A helical minibinder against the lectin EULS3

The starting design was a 67-residue minibinder with three helices, set against the ricin B-like lectin EULS3 from Erigeron canadensis.

Target sequence: MALPPLTIRPPHIVHASCIANCCFHSGDQGSNHTTFSTDNKPTVRVYCKSLLRYSLTIHGGKVMLAPTSTSDPYQHWIKEEKFKSITDEKGHSSFALINKATGQAMKHSIGPAYPVQLIKYDPDKLDKSVLWTRGITRVEGYTSIRSVDNYHLNLDAYDSTKNLERTEIHQYGWNGGSNQLWNLSSY

Starting binder: QDEKERKRREKYRKAYNKMYKEQKKEWLKNGKKNGMTLQEFHKKFHKNYDKVMAEEDPEYKKIVEEM

Backbone model:
């Protein structure tokens, strides 16, 4: 007696995506992953009010600002809202920023004045260290971006030098400055 | 904008770094041994820093009210 073919497994949303990708299947296995795929997801440019011609990127394993290049996949980020029910203490919904080129999520720093980190994104694991929230809108869509677990630790374009080509990204206390005001724009 | 914003950011960064360094030393000496995690220390530090700065700097008080 064969087992019933209709045993429904609990949610296979990833499998539905894989089915859609199989139509382009000619040797491409990206549609069958249990991991996070960056293909066909909308991306955003992340940029700082103090350095408008620069965009958030990954260079040398570090999160930095670099001169904007819209064709550079390292400057494309996926705003992942799967865990948006997780909020900070002010009630703002959380999101992750996943780099299109590397599949890495931006991870909070080890503390104030330290650089933000990178970790391979796992969409099946709740990891609050890669979850961020935006503060209230200040001007023209700019907001702070802070750790979900500590809204006092803001994304900070570290600018103690005049080297603008590879501005390091740290976390720091709120200072009211344009170097802690961020916008996300669709490509 | 301008030069006033830059000077204020530098002032706040110096105050933050000084206060953080002092309070982290105290946490390492006593708080950690009493079970306070680094994450708990950071939350406590920031609440204290915001309070102190808001009492001493009217522009910072405005920032805290808008978080």
């Amino acid at each position: 007696m064969a087992l019933p073919p209709l045993t429904i497994r609990p949610p296979h949303i990833v499998h539905a995506s894989c089915i859609a990708n199989c139509c382009f299947h000619s040797g491409d296995q990206g549609s069958n992953h249990t991991t996070f795929s960056t293909d066909n997801k909308p991306t955003v440019r992340v940029y700082c009010k103090s350095l408008l011609r620069y965009s958030l990127t990954i260079h040398g394993g570090k999160v930095m600002l670099a001169p904007t290049s819209t064709s550079d996949p390292y400057q494309h980020w996926i705003k992942e809202e799967k865990f948006k029910s997780i909020t900070d203490e002010k009630g703002h919904s959380s999101f992750a920023l996943i780099n299109k080129a590397t599949g890495q999520a931006m991870k909070h720093s080890i503390g104030p004045a330290y650089p933000v980190q990178l970790i391979k994104y796992d969409p099946d694991k709740l990891d609050k260290s890669v979850l961020w929230t935006r503060g209230i809108t200040r001007v023209e869509g700019y907001t702070s971006i802070r750790s979900v677990d500590n809204y006092h630790l803001n994304l900070d374009a570290y600018d103690s030098t005049k080297n603008l080509e590879r501005t390091e990204i740290h976390q720091y206390g709120w200072n009211g400055g344009s170097n802690q005001l961020w916008n996300l724009s669709s490509y | 904008q301008d030069e006033k914003e830059r000077k204020r950011r530098e002032k706040y960064r110096k105050a933050y770094n000084k206060m953080y360094k002092e309070q982290k030393k105290e946490w390492l000496k006593n708080g950690k041994k009493n079970g306070m995690t680094l994450q708990e220390f950071h939350k406590k530090f920031h609440k204290n820093y915001d309070k102190v700065m808001a009492e001493e700097d009217p522009e910072y008080k405005k920032i805290v009210e808008e978080m």

All structures and binding effects described here were computed, and none was measured in an experiment.

The binder's first helix ran along the target's Tyr172 and the loop from Gly173 to Asn179. Its second helix met the target's Pro112, His152 and Leu153, with a salt bridge to Glu89, while the third helix and C-terminus lay against Trp174, Tyr151 and Arg138. In each round a script made substitutions in the parent, meaning the best design up to that point.

The first round tried Arg6→Leu in the binder's first helix, where the arginine had no lasting contact with the target. With this substitution, the binder was expected to bind more tightly, and it became the parent. The leucine made no lasting contact either, so the interface did not explain the gain. Leucine suits a helix well, and removing a charge from such a basic stretch may have helped.

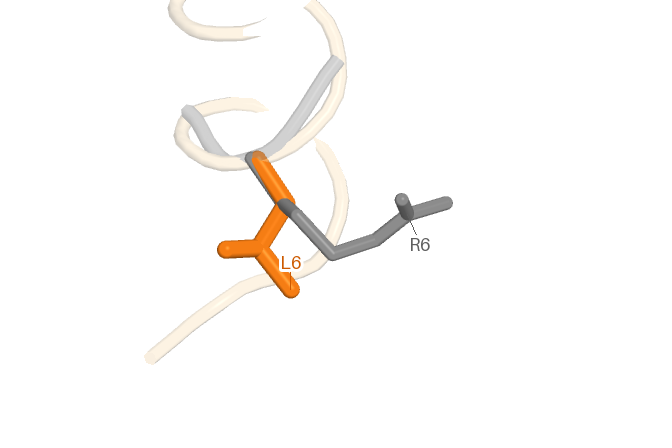
Arg6→Leu, with no target residue near enough to draw; in the close-ups, old side chains are gray, new ones orange and target residues blue. In every panel, a dashed line is a polar contact in that particular model; the text goes by what most predictions agree on, which may be fewer bonds.

Next came Val64→Leu in the third helix, where the valine had not engaged the target. Carrying it, the binder was predicted to improve on the parent, and the leucine was kept. It just grazed the target's Trp174. Its longer reach toward the indole, or its greater helix propensity compared with a β-branched valine, could have accounted for the gain.

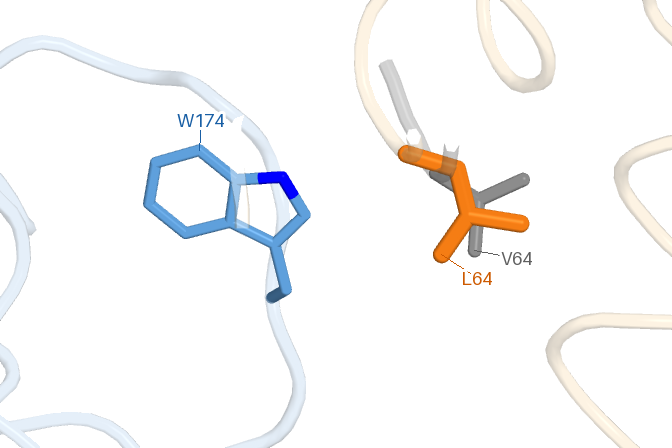
Val64→Leu beside the target's Trp174.

Round three tested His46→Gln in the second helix, where the histidine packed against the target's His152 and Leu153. Predicted binding worsened, and the parent stood. Glutamine kept the contact with His152 but lost Leu153, and the binder shifted. New hydrogen bonds formed along the first helix, but the binder's Asp50 let go of the target's His152, and its Glu66 of Arg138. The flat imidazole probably seated this helix better than a flexible amide could.

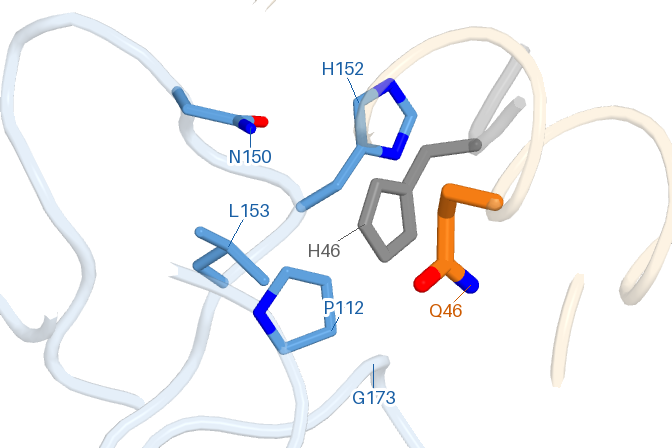
His46→Gln with the target's Pro112, His152 and Leu153.

Round four combined Gln39→Ser + His46→Gln in the second helix. Gln39 had only brushed the target's Asp149, while His46 lay on His152 and Leu153. With this pair, the binder was expected to bind much less tightly, and it was dropped. Serine made no steady contact, Gln46 again missed Leu153, and the shifted binder lost the hydrogen bond from its Asp50 to the target's His152. These contacts did not show why the loss exceeded that of His46→Gln alone.

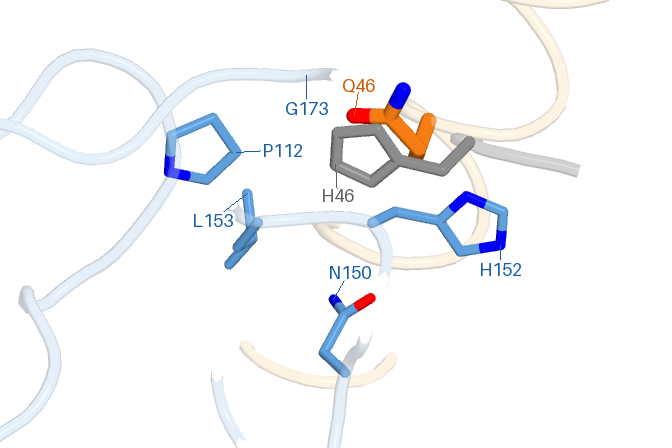
The His46→Gln part of the pair, near the target's His152 and Leu153.

Round five made Lys43→Ala + His46→Gln, replacing the lysine that formed the salt bridge with the target's Glu89 along with the same histidine. Carrying both, the binder was severely impaired in predicted binding, and neither was kept. Alanine had no steady partner, glutamine held only His152, and the binder moved, breaking its Glu66 salt bridge to the target's Arg138. Its Arg13 paired with the target's Asp156, but that apparently could not offset weakening neighbouring anchors on the second helix.

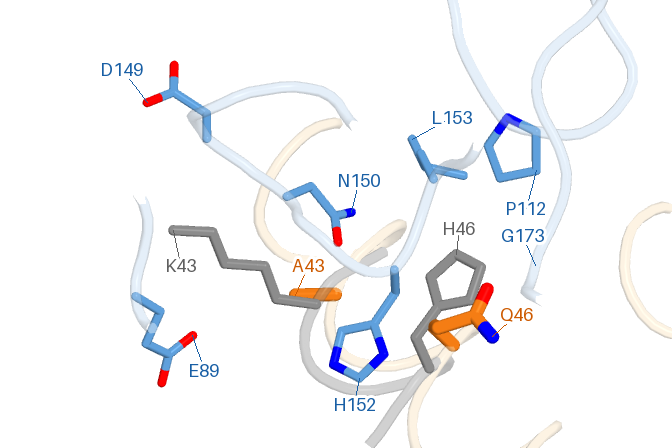
Lys43→Ala + His46→Gln with the target's Glu89, His152 and Leu153.

Round six turned to Tyr12→Arg in the first helix, where the ring rested on the target's Asn175. Computed binding fell sharply, so the tyrosine stayed. Arginine still lay against Asn175 and even added a hydrogen bond to its backbone. However, the binder shifted, and its Ile63 lost a backbone hydrogen bond to the target's Trp174. I take this to mean that the broad, rigid ring mattered more than an extra polar contact.

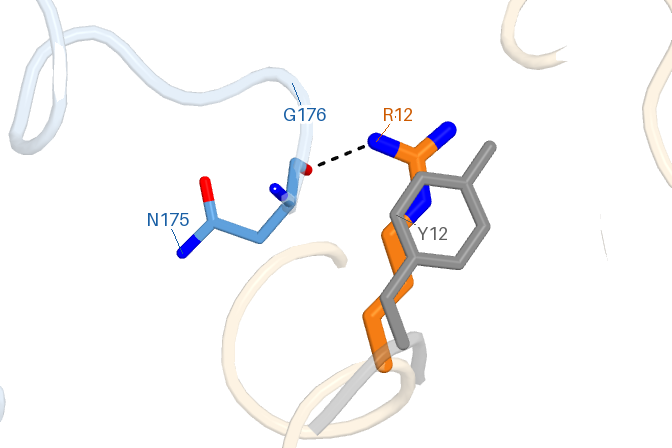
Tyr12→Arg beside the target's Asn175 and Gly176.

Round seven paired Lys43→Met + Leu64→Val, exchanging the partner of the target's Glu89 and reverting the leucine that grazed Trp174. With these changes, the binder was expected to bind less tightly, and the parent was retained. In the shifted complex, methionine lay against the target's Asn150 with no charge to offer Glu89, and valine fell short of Trp174. Either could have contributed, particularly as valine had already compared poorly with leucine here.

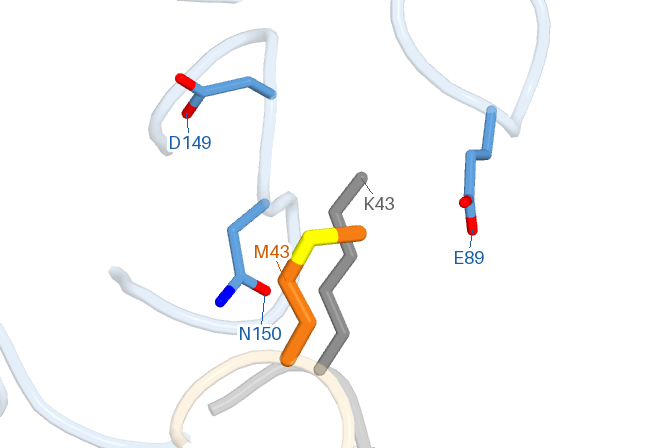
The Lys43→Met part of the pair, with the target's Glu89, Asp149 and Asn150.

Round eight made Lys43→Ala on its own, at the salt bridge to the target's Glu89. Carrying it, the binder was predicted to be weaker than the parent, and the lysine remained. Alanine made only glancing contact with the target's Asn150, and the binder moved. Every variant lacking this lysine had fared worse, which suggested that the acidic patch around Glu89 and Asp149 favored a long, positive side chain.

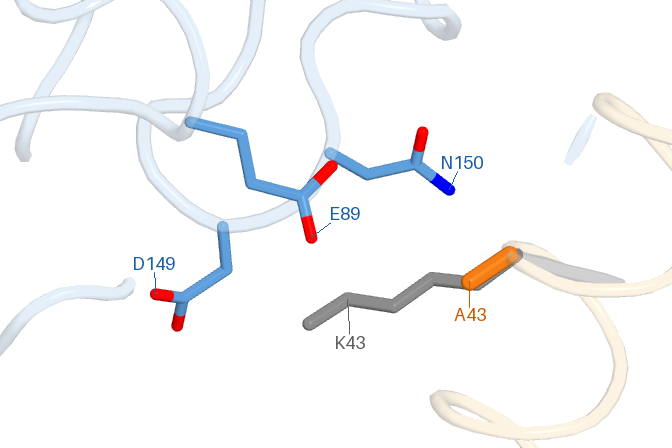
Lys43→Ala facing the target's Glu89, Asp149 and Asn150.

Round nine changed the C-terminus with Glu66→Gln + Met67→Pro. The glutamate had formed a salt bridge with the target's Arg138, and the methionine had nestled against Tyr151, His152 and Trp174. Predicted binding worsened greatly, and both were discarded. The binder shifted, leaving glutamine only skimming the target's Ile136 and Arg138, and proline resting on Ile136, away from the aromatic cluster. A charge pair and a hydrophobic anchor had gone together, so their costs could not be separated.

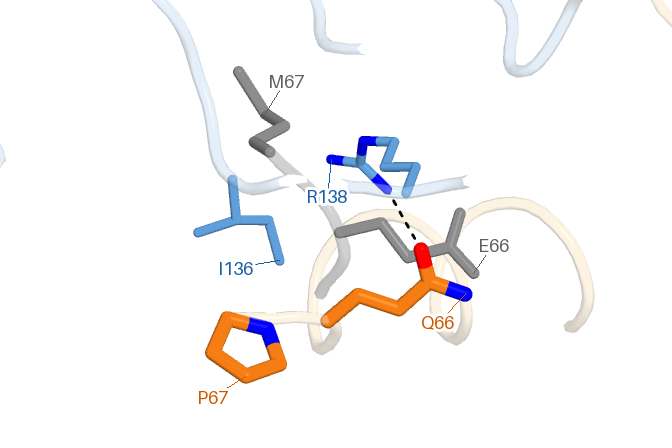
Glu66→Gln + Met67→Pro near the target's Ile136 and Arg138, with the old binder superimposed on the new pose.

Round ten tested Gln39→Ser alone, at the residue that brushed the target's Asp149. With it, the binder was expected to bind about as tightly, and the parent was left unchanged. Serine had no steady contact, and the binder's Glu66 no longer packed against the target's Arg138. Position 39 seemed peripheral, although the earlier pairing with His46→Gln hinted that it might matter more once position 46 was disturbed.

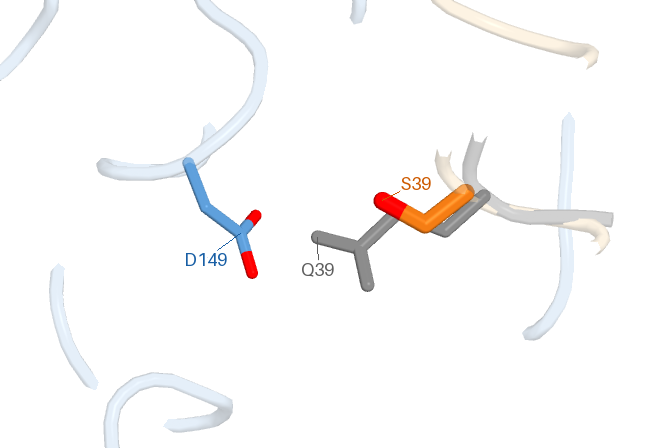
Gln39→Ser near the target's Asp149.

Round eleven made Glu5→Asp in the first helix. The glutamate packed against the target's Gly177 and Ser178 and hydrogen-bonded to both the backbone and side chain of that serine. Carrying aspartate, the binder was impaired in predicted binding, so Glu5 stayed. The hydrogen bonds survived, and the binder's Arg8 added one to the backbone of the target's Gly176, but the packing at position 5 was lost. Glutamate's extra methylene probably let it lie on the loop, and it also suits a helix better.

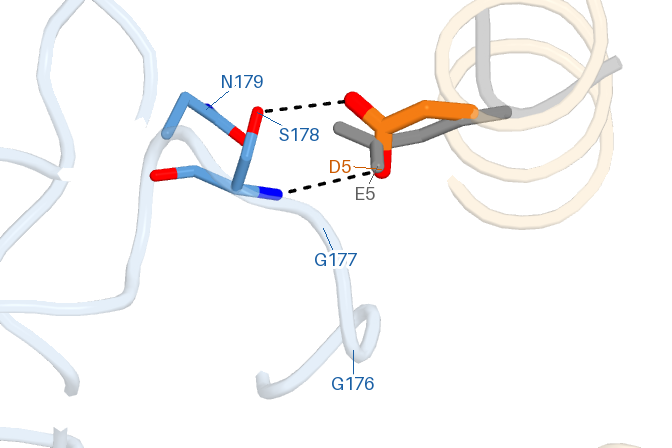
Glu5→Asp against the target's loop from Gly176 to Asn179.

Round twelve tried Arg13→Leu, also in the first helix. In the parent, this arginine lay against the target's Tyr158 and Tyr172, and in the starting design it had also paired with Asp156. Computed binding dropped steeply, and the substitution was rejected. Leucine kept only Tyr172, the binder moved, and its Arg9 lost hold of the target's Asn179. Arginine's length and flat, charged tip likely suited a site with aromatic rings beside an acid, where a short hydrophobe could do only part of the job.

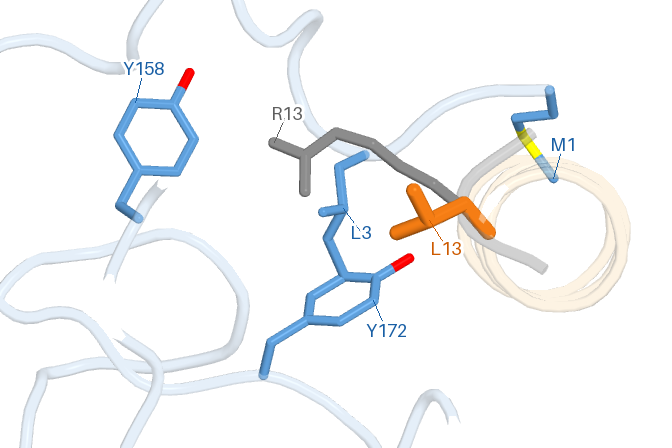
Arg13→Leu with the target's Tyr158 and Tyr172.

Round thirteen tested Arg9→Ile, a turn away, where the arginine formed a salt bridge with the target's Asp159 and a hydrogen bond with Asn179. With isoleucine, the binder was expected to bind about as tightly as the parent, which was retained. In a shifted pose, isoleucine packed against the target's Tyr158 and Asn175. The binder's Glu10 also reached Tyr158 and its Arg13 paired with the target's Asp156, while its Asp50 lost the bond to His152. Gains and losses appeared to cancel.

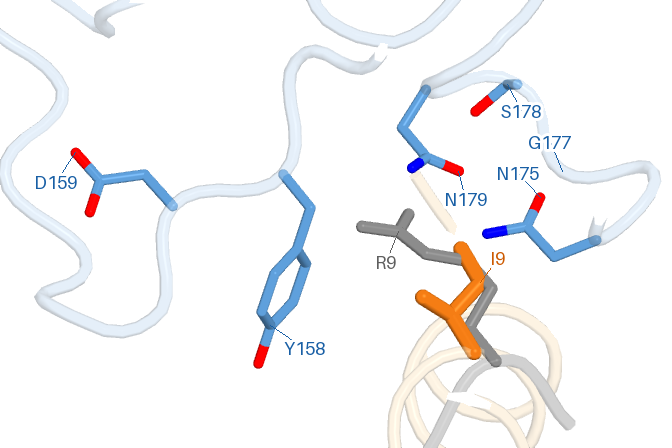
Arg9→Ile among the target's Tyr158, Asp159, Asn175 and Asn179.

Round fourteen made Glu66→Lys, reversing the charge that paired with the target's Arg138. Carrying it, the binder was predicted to bind more weakly, and the glutamate was kept. The binder shifted, and lysine made only marginal contact with the target's Ile136 and Arg138. Losing the salt bridge was the likely cause, as the earlier variant with glutamine here had also lacked it, and like charges may have added repulsion.

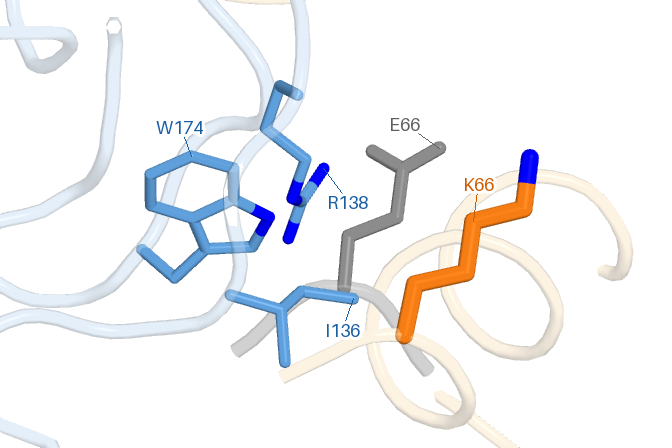
Glu66→Lys near the target's Ile136, Arg138 and Trp174.

Round fifteen combined Asn17→Asp + Met67→Phe. The asparagine, in the first helix, hydrogen-bonded to the target's Tyr172, and the terminal methionine lay against Tyr151, His152 and Trp174. Predicted binding improved, and this design became the parent. Aspartate preserved the bond to Tyr172. As the binder resettled, phenylalanine kept methionine's contacts and added the target's Ser144 and Asn154, while its backbone hydrogen-bonded to Arg146 and to the backbone of Ile136. A ring filling this aromatic pocket more fully was a plausible reason, but neither substitution was tested alone, and the new charge at 17 may have contributed.

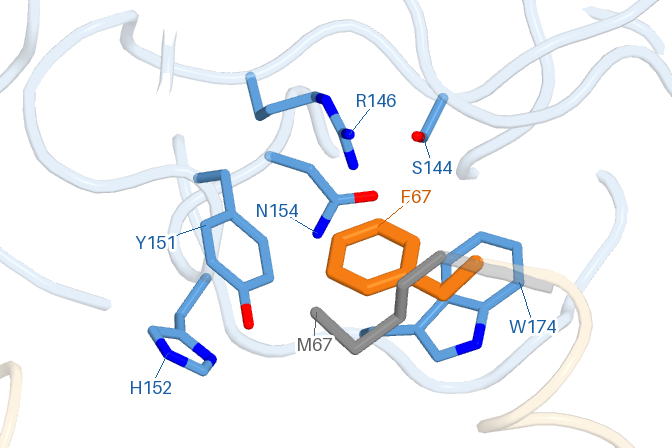
The Met67→Phe part of the pair, among the target's Ser144, Arg146, Tyr151, His152, Asn154 and Trp174.

The best design of the run therefore carried Arg6→Leu + Asn17→Asp + Val64→Leu + Met67→Phe. It was predicted to bind far better than the start, with a confidently modelled interface.

Final binder: QDEKELKRREKYRKAYDKMYKEQKKEWLKNGKKNGMTLQEFHKKFHKNYDKVMAEEDPEYKKILEEF

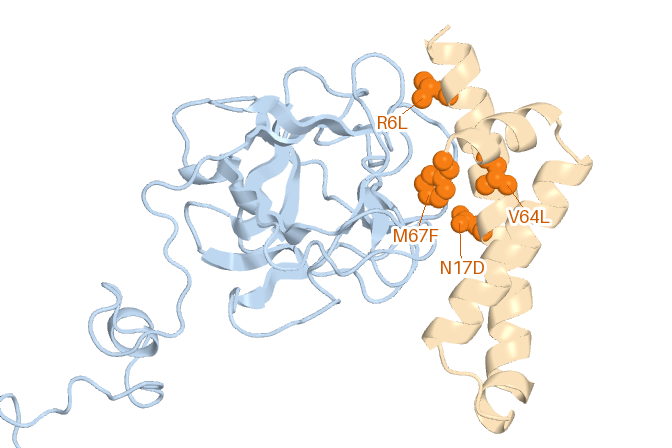
The final complex, with the target pale blue, the binder pale orange and the side chains that differ from the start shown as orange spheres.

For this target, the predictions favor a first helix with a full-length glutamate at 5 for the target's Ser178, tyrosine at 12 on Asn175, and arginine at 13 by Tyr172 and Asp156. Both residues tried at binder position 17 hydrogen-bonded to Tyr172. The binder's Tyr16, Tyr20 and His42 covered the target's Pro112 and its Ile63 lay on Trp174, although these were never varied. On the second helix, the predictions favor a positive charge at 43 for the target's Glu89 and histidine at 46 against His152 and Leu153. Toward the C-terminus they favor leucine at 64, an acid at 66 for the target's Arg138, and a large hydrophobe at 67 in the pocket by Tyr151 and Trp174, with phenylalanine best so far in combination with Asp17.

Leucine was preferred to arginine at binder position 6, away from the interface, and positions 9 and 39 each tolerated a single substitution. The predictions argue against shortening residues 5 and 13, removing the charges at 43 and 66, giving up the rings at 12 and 46 for flexible polar side chains, and probably against proline at 67.